Interviewer: How does the starting nanobody sit on its target, an Hpt domain-containing protein from Eubacteriales?

The target sequence is: MDKEVFLALLEDSGVNISQALGRFMGNEALFLSFIGKLPEKLQFEPILQALEQEDEEEFYMRVHGLKGMAGNLSIESIHDCAQAILVEFRASKFQNKKKLLSLVEEARRESESLSDLIQQYQKEEKA

The starting binder is: QVQLQESGGGLVQPGGSLRLSCAASGFDIGKHTMNWVRQAPGEGREWVSSIQAIGGRTYYADSVKGRFTIARDNVKNTLYLLMDSLKSDDTAVYYCARLRGLGRASLGRPVSWGQGTQVTVSS

This is the structural model for those sequences.
């Protein structure tokens, strides 16, 4: 797929493209470079492990990092999911573990959708 | 001009099945993540299911997983929701939508959606 189609699909996936390009001072290549690294950075296994082990510090650190990374790249879909996890975690820690897991799975679905798109774009560029 | 038109709703008994359709015009549904969203009387909107543009991967809310199937026909430019094992809690207006993202959080970032089709599950 060409770059303009990819940018449109990123918007469909919850990326605010105009805001992102504003933050990168119009440097589209730099923005796309950061986007290209997201599949390796969007790893949910550590978050799920921290939830299972009820490790408060690790869980908070990982989810807060996810929120920050998504915010810096204007990925509103993932940012909003991470925020919802933090709101629940601050309110109840691990007392409502099923709700926390449900919110983590919401973030995971958004992240997998975005990673699939990025990886397809990278595959077609190599071909 | 983007348009989404839902159909196939109706009255059905608990345990019954329905197939909802959403005819799209003005864009190619095969190139966008498409969503089903529902709104029960007096409730907020609830994300139900998504089908991803690339690869056709599907996602479901926990409340419908295993009972509902999202599908699309790119030739007819039509999105579907196959609903089985319907419960009274499934009574709602069902909307087909383009959102920026998928899941509950994306309901705040609409691109387009239709007028909806009523599904009523009642004995």
């Amino acid at each position: 797929m060409d770059k303009e189609v990819f940018l449109a699909l990123l918007e469909d996936s919850g990326v605010n493209i105009s805001q992102a390009l504003g933050r990168f001072m119009g440097n589209e290549a730099l923005f796309l470079s950061f986007i290209g690294k997201l599949p390796e950075k969007l790893q949910f296994e550590p978050i799920l492990q921290a939830l299972e082990q009820e490790d408060e510090e690790e869980f908070y650190m990982r989810v807060h990092g996810l929120k920050g990374m998504a915010g810096n790249l204007s990925i509103e879909s993932i940012h909003d999911c991470a925020q919802a996890i933090l709101v629940e975690f601050r309110a109840s820690k691990f007392q409502n573990k099923k709700k926390l897991l449900s919110l983590v799975e919401e973030a995971r679905r958004e992240s997998e959708s975005l990673s699939d798109l990025i990886q397809q774009y990278q595959k077609e560029e190599k071909a | 001009q983007v348009q989404l038109q839902e159909s196939g709703g109706g009255l059905v008994q608990p345990g019954g099945s329905l197939r909802l359709s959403c005819a799209a015009s003005g864009f190619d549904i095969g190139k966008h993540t498409m969503n089903w969203v529902r709104q029960a009387p007096g409730e907020g909107r609830e994300w139900v299911s998504s089908i991803q543009a690339i690869g056709g991967r599907t996602y479901y809310a926990d409340s419908v997983k295993g009972r509902f199937t999202i599908a699309r026909d790119n030739v007819k430019n039509t999105l579907y929701l196959l609903m089985d094992s319907l419960k009274s809690d499934d009574t709602a207006v069902y909307y087909c939508a383009r959102l920026r993202g998928l899941g509950r959080a994306s309901l705040g970032r609409p691109v387009s959606w239709g007028q909806g089709t009523q599904v009523t599950v009642s004995s």

Designer: All structures and binding effects here come from calculation, not experiment. Numbering runs sequentially along each chain, with no antibody scheme. The binder covers a mostly helical, acidic surface, where its arginines form salt bridges. Its Trp47, Tyr59 and Leu102 gather around target Arg109, while its Gly101 shares a backbone hydrogen bond with target Asp12.

Interviewer: What does His32Arg do in the binder's CDR1?

Designer: His32 rests against target Asp12 and hydrogen-bonds to it. The substitution is predicted to boost binding, making this the best design so far. Arg32 only grazes target Ala8, Leu9 and Asp12, so the benefit may be indirect: binder Gln52 and Tyr59 gain hydrogen bonds to target Asp116 and Glu112, respectively.

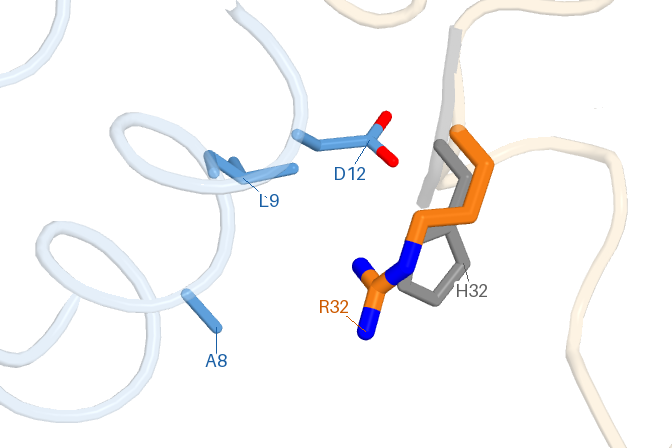
His32Arg is shown near target Ala8, Leu9 and Asp12, with the old side chain gray, the new one orange and target residues blue. Dashes in these pictures mark polar contacts in a single prediction; the text counts only contacts that most of the models share.

Interviewer: Keeping Arg32, what about Lys31Trp/Leu102Tyr/Ser106Trp?

Designer: Lys31 and Ser106 hardly reach the target, but Leu102, in CDR3, lies against target Arg109 and Glu110, its backbone hydrogen-bonded to the latter. Computed binding goes down sharply. No reliable pose emerges. Three large rings may crowd the interface, though none can be blamed individually.

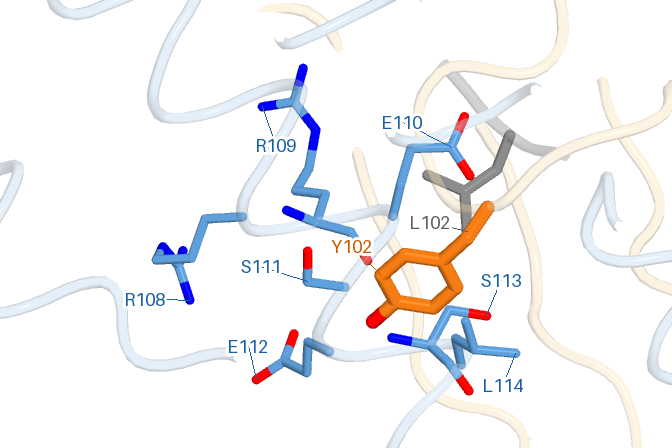
Leu102Tyr is overlaid on the earlier design's pose, near target Arg109, Glu110 and Ser113.

Interviewer: And Arg104Gly, also in CDR3?

Designer: Arg104 forms a salt bridge with target Glu106. Glycine is disfavored by the calculation. It only brushes target Glu106 and Arg109, although binder Ala105 gains a backbone hydrogen bond to that glutamate. Losing the charge pair may matter, as may glycine's tendency to loosen a loop.

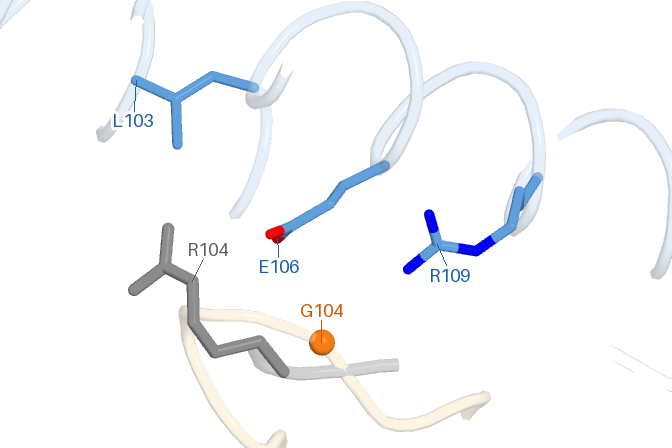
Arg104Gly is shown with target Leu103, Glu106 and Arg109.

Interviewer: How does Leu102His fare?

Designer: It replaces the leucine lying against target Arg109 and Glu110, and is predicted to weaken binding greatly. The binder cannot be placed with confidence. Those charged target side chains have nonpolar stems, which probably suit leucine better than a polar ring.

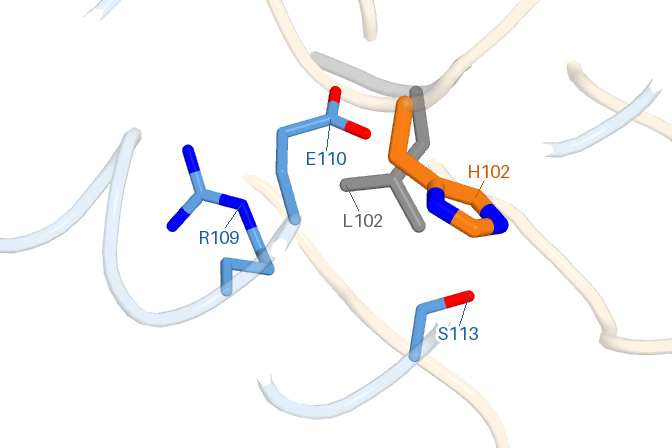
Leu102His appears beside target Arg109, Glu110 and Ser113.

Interviewer: What about Leu102Phe?

Designer: The same leucine contacts are at stake, and computed binding goes down, though less than with histidine. Phenylalanine keeps them and adds target Ser113, but the binder's Gln52 and Tyr59 lose their hydrogen bonds to target Asp116 and Glu112. Shape seems to matter here as well as hydrophobicity.

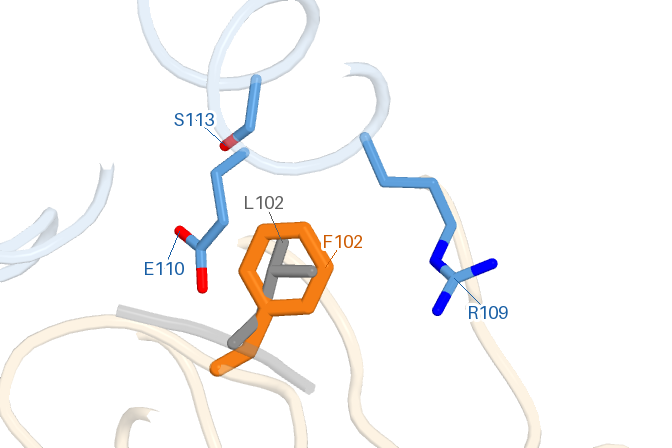
Leu102Phe appears beside target Arg109, Glu110 and Ser113.

Interviewer: What happens in CDR2 with Arg57Gly?

Designer: Arg57 makes salt bridges to target Glu112 and Asp116. The substitution is predicted to diminish binding. Glycine holds no lasting contact, and the likely cost is leaving two acids, one helical turn apart, without their shared positive partner.

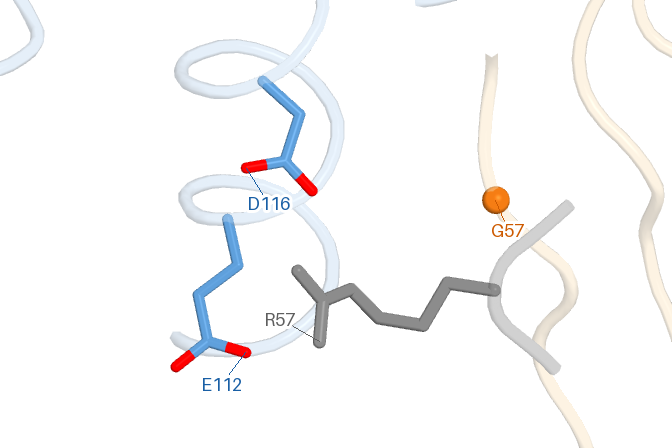
Arg57Gly is shown with target Glu112 and Asp116.

Interviewer: And nearby, Tyr59Asp?

Designer: Tyr59 leans on target Arg109 and hydrogen-bonds to Glu112. The calculation strongly disfavors aspartate. It makes no stable contact, and binder Gln52 loses interactions with target Ser113 and Asp116. Aspartate is probably too short to stand in for the ring, and the nearby acids may repel it.

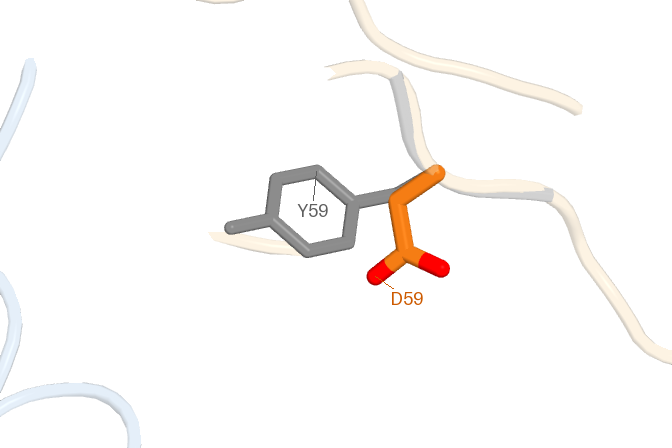
Tyr59Asp is shown with the old binder overlaid on the new pose.

Interviewer: What comes of Thr33Arg/Leu102Tyr/Arg109Asn?

Designer: Thr33's backbone hydrogen-bonds to target Asp12, and Leu102 meets target Arg109 and Glu110. The binder's own Arg109 touches target Glu76 and Ser77 and pairs with Asp80 and Glu110. Computed binding goes down steeply, with no dependable pose. A ring at 102 and the removal of salt bridges are plausible causes, but this design cannot separate the three substitutions.

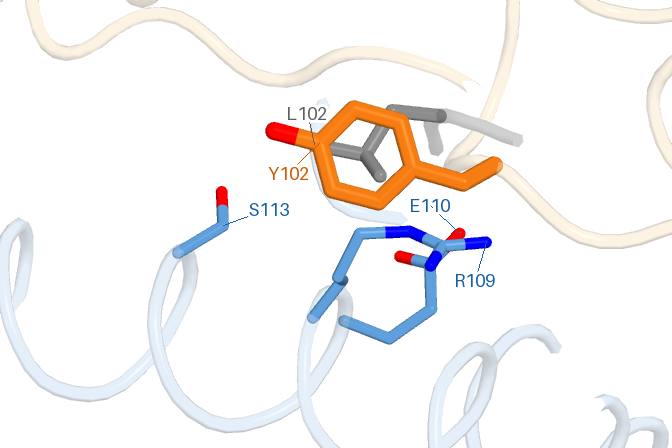
Leu102Tyr is shown among target Arg109, Glu110 and Ser113.

Interviewer: How about Leu99Val in CDR3?

Designer: Leu99 only skims target Asp12. Valine is predicted to weaken binding severely, and no trustworthy pose results. Target contacts don't explain this; perhaps leucine supports the loop's shape.

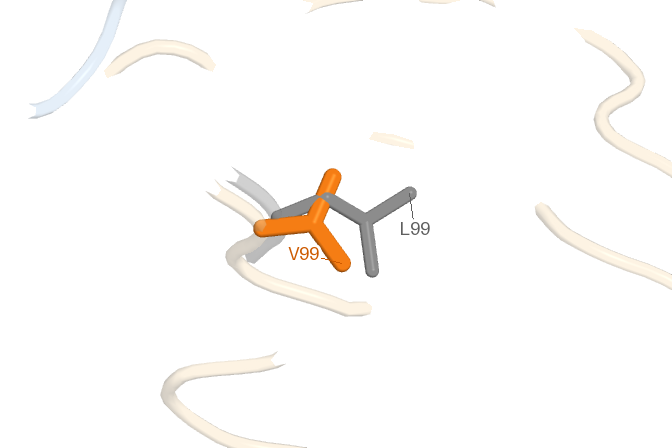
Leu99Val is shown with no target residue close enough to draw.

Interviewer: What does Thr33Ile/Gln52Pro/Arg104Ala do?

Designer: Thr33 has its backbone bond to target Asp12, Gln52 hydrogen-bonds to target Ser113 and Asp116, and Arg104 pairs with target Glu106. The combination is predicted to strengthen binding greatly, and joins Arg32 in the best design so far. Ile33 keeps the backbone bond and adds packing against target Asp12 and Ser13. Pro52 and Ala104 make little contact, while binder Ser106 gains a hydrogen bond to target Glu110. Better packing and a stiffer CDR2 may outweigh the lost polar contacts, but the credit belongs to the set.

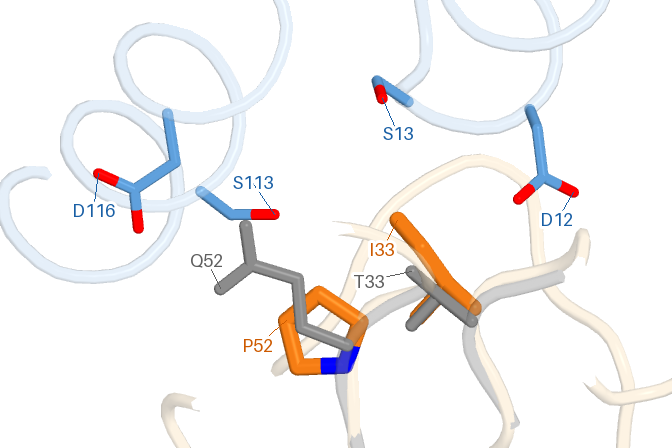
Thr33Ile/Gln52Pro is shown with target Asp12, Ser13, Ser113 and Asp116.

Interviewer: From that design, what about Pro52Asn?

Designer: Pro52 just grazes target Ser113. Asparagine is disfavored by the calculation. It hydrogen-bonds to target Ser113 and Asp116, but binder Ile33 loses its packing against target Asp12, and binder Ser106 its bond to Glu110. New hydrogen bonds may not repay the cost of shedding water and giving up proline's rigidity.

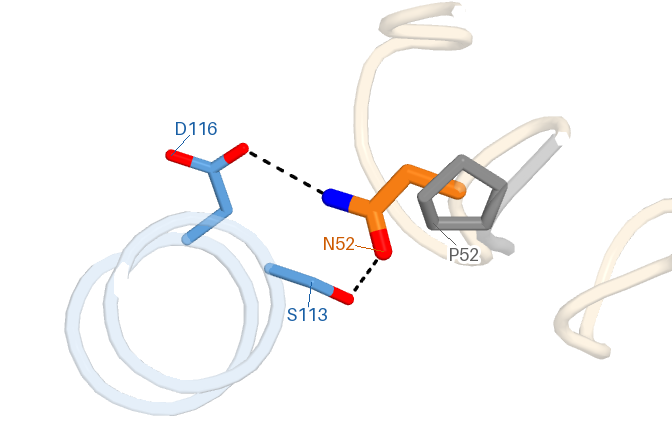
Pro52Asn appears beside target Ser113 and Asp116.

Interviewer: And Leu99Lys?

Designer: Leu99 still has only a glancing contact with target Asp12. Computed binding goes down a long way. Lysine touches just as little, but other CDR3 contacts shift, with losses at target Gly14, Ser77 and Glu110. Together with valine, this suggests that leucine helps organize the loop.

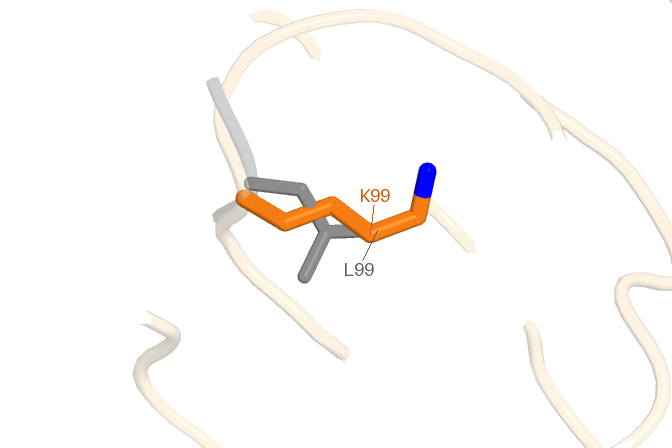
Leu99Lys is shown with no target residue within drawing distance.

Interviewer: What is the effect of Arg100Glu?

Designer: Arg100 now rests on target Gly14, hydrogen-bonds to the Val15 backbone and forms a salt bridge with Glu76. Reversing the charge is predicted to diminish binding drastically. The pose becomes uncertain. Glutamate cannot donate that hydrogen bond and would probably repel target Glu76.

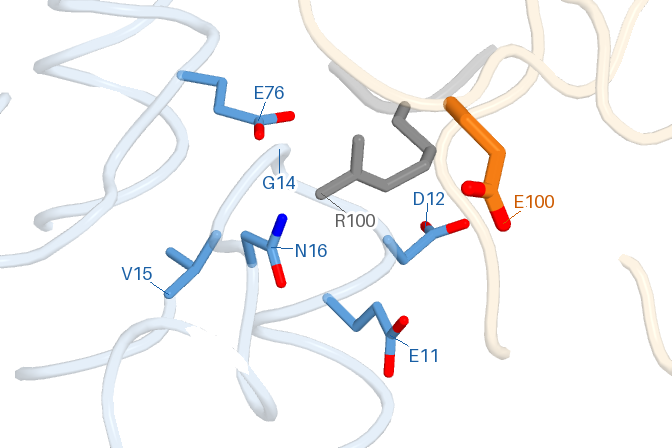
Arg100Glu is overlaid on the earlier design's pose, near target Gly14, Val15 and Glu76.

Interviewer: How does Ala104Gln do?

Designer: Ala104 scarcely meets target Glu106. Computed binding goes up, and Gln104 is carried into the best design so far. It hydrogen-bonds to that glutamate through its backbone. Given the glycine result too, this position may depend more on backbone conformation than on positive charge.

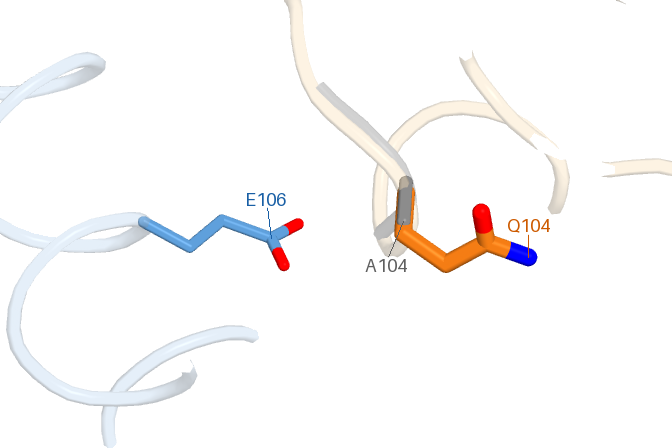
Ala104Gln is shown next to target Glu106.

Interviewer: With Gln104 in place, what does Pro52Asn do?

Designer: Proline again has just a light touch on target Ser113, and replacing it is predicted to weaken binding. Asparagine makes the same hydrogen bonds as before, while binder Ile33 and Arg57 lose packing against target Asp12 and Asp116, respectively. That supports a shaping role for proline.

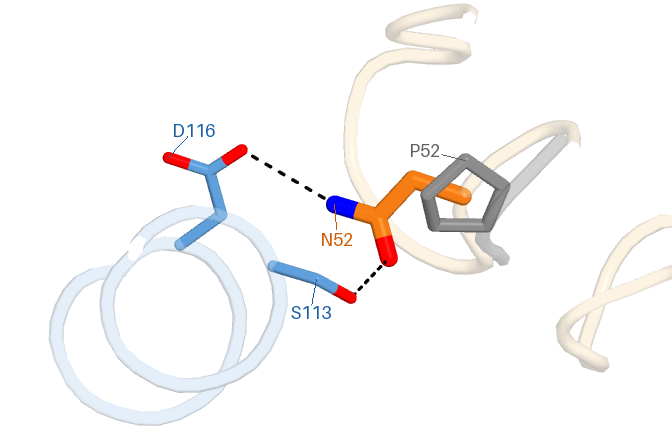
Pro52Asn is shown with target Ser113 and Asp116.

Interviewer: What about Lys31Leu in CDR1?

Designer: Lys31 lightly brushes target Leu9. Computed binding is essentially unchanged, so lysine stays. Leucine makes the same faint contact, suggesting that this position is peripheral.

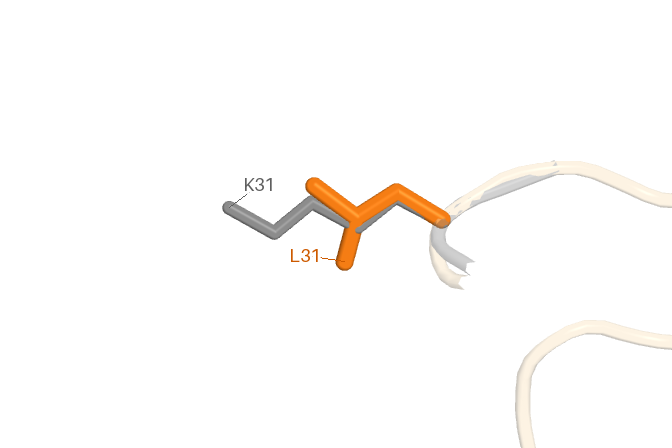
Lys31Leu is shown with no target residue near enough to include.

Interviewer: And Arg32Phe/Tyr59Leu/Ala105Met?

Designer: Arg32 now lies against target Asp12. Tyr59 contacts target Arg109 and Glu112, hydrogen-bonding to the latter, and Ala105's backbone bonds to target Glu106. The calculation disfavors this design. Phe32 keeps the Asp12 contact and Met105 adds packing against target Cys81, Ala84 and Glu106, but Leu59 loses Glu112. The missing tyrosine hydroxyl could be responsible, though its effect isn't isolated.

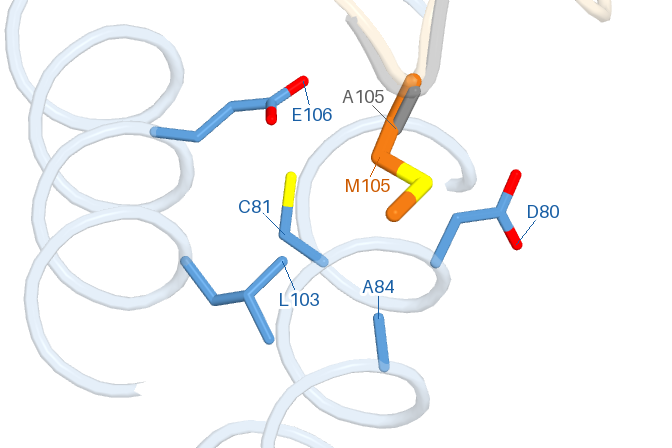
Ala105Met is shown near target Cys81, Ala84 and Glu106.

Interviewer: Which design comes out best overall?

Designer: The one carrying His32Arg/Thr33Ile/Gln52Pro/Arg104Gln. It has a confidently modelled interface and is predicted to bind far better than the start.

Its sequence is: QVQLQESGGGLVQPGGSLRLSCAASGFDIGKRIMNWVRQAPGEGREWVSSIPAIGGRTYYADSVKGRFTIARDNVKNTLYLLMDSLKSDDTAVYYCARLRGLGQASLGRPVSWGQGTQVTVSS

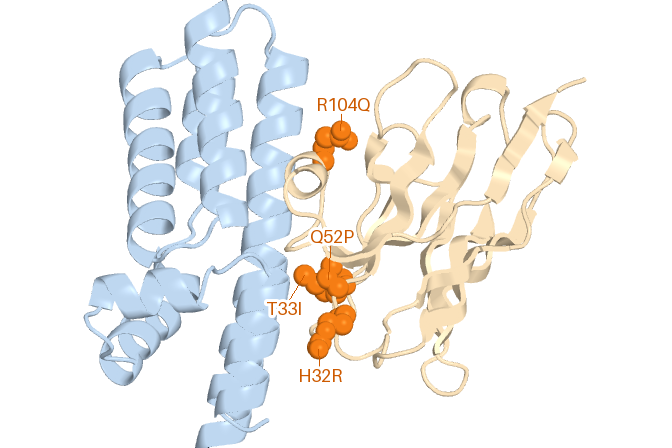
The whole final complex is shown with the target pale blue, the binder pale orange and side chains that differ from the start as orange spheres.

Interviewer: So what does this target want from a binder?

Designer: The predictions favor arginines facing its acids: binder Arg57 at target Glu112 and Asp116, and binder Arg100 at target Glu76. The binder's Arg109 pairs with target Asp80 and Glu110, though it is never changed alone. Around target Arg109, they favor an aliphatic leucine at binder position 102 and a tyrosine at 59, which also hydrogen-bonds to target Glu112. Backbone bonds tie binder Ile33 and Gly101 to target Asp12, and binder Gln104 and Ala105 to target Glu106.

They also favor binder Arg32 over histidine, and Pro52 and Leu99, which hardly touch the target but may shape the loops. In the binder, they argue against acids at 59 or 100, rings at 102, glycine at 57 or 104, valine or lysine at 99, and trading Pro52 for asparagine's extra hydrogen bonds.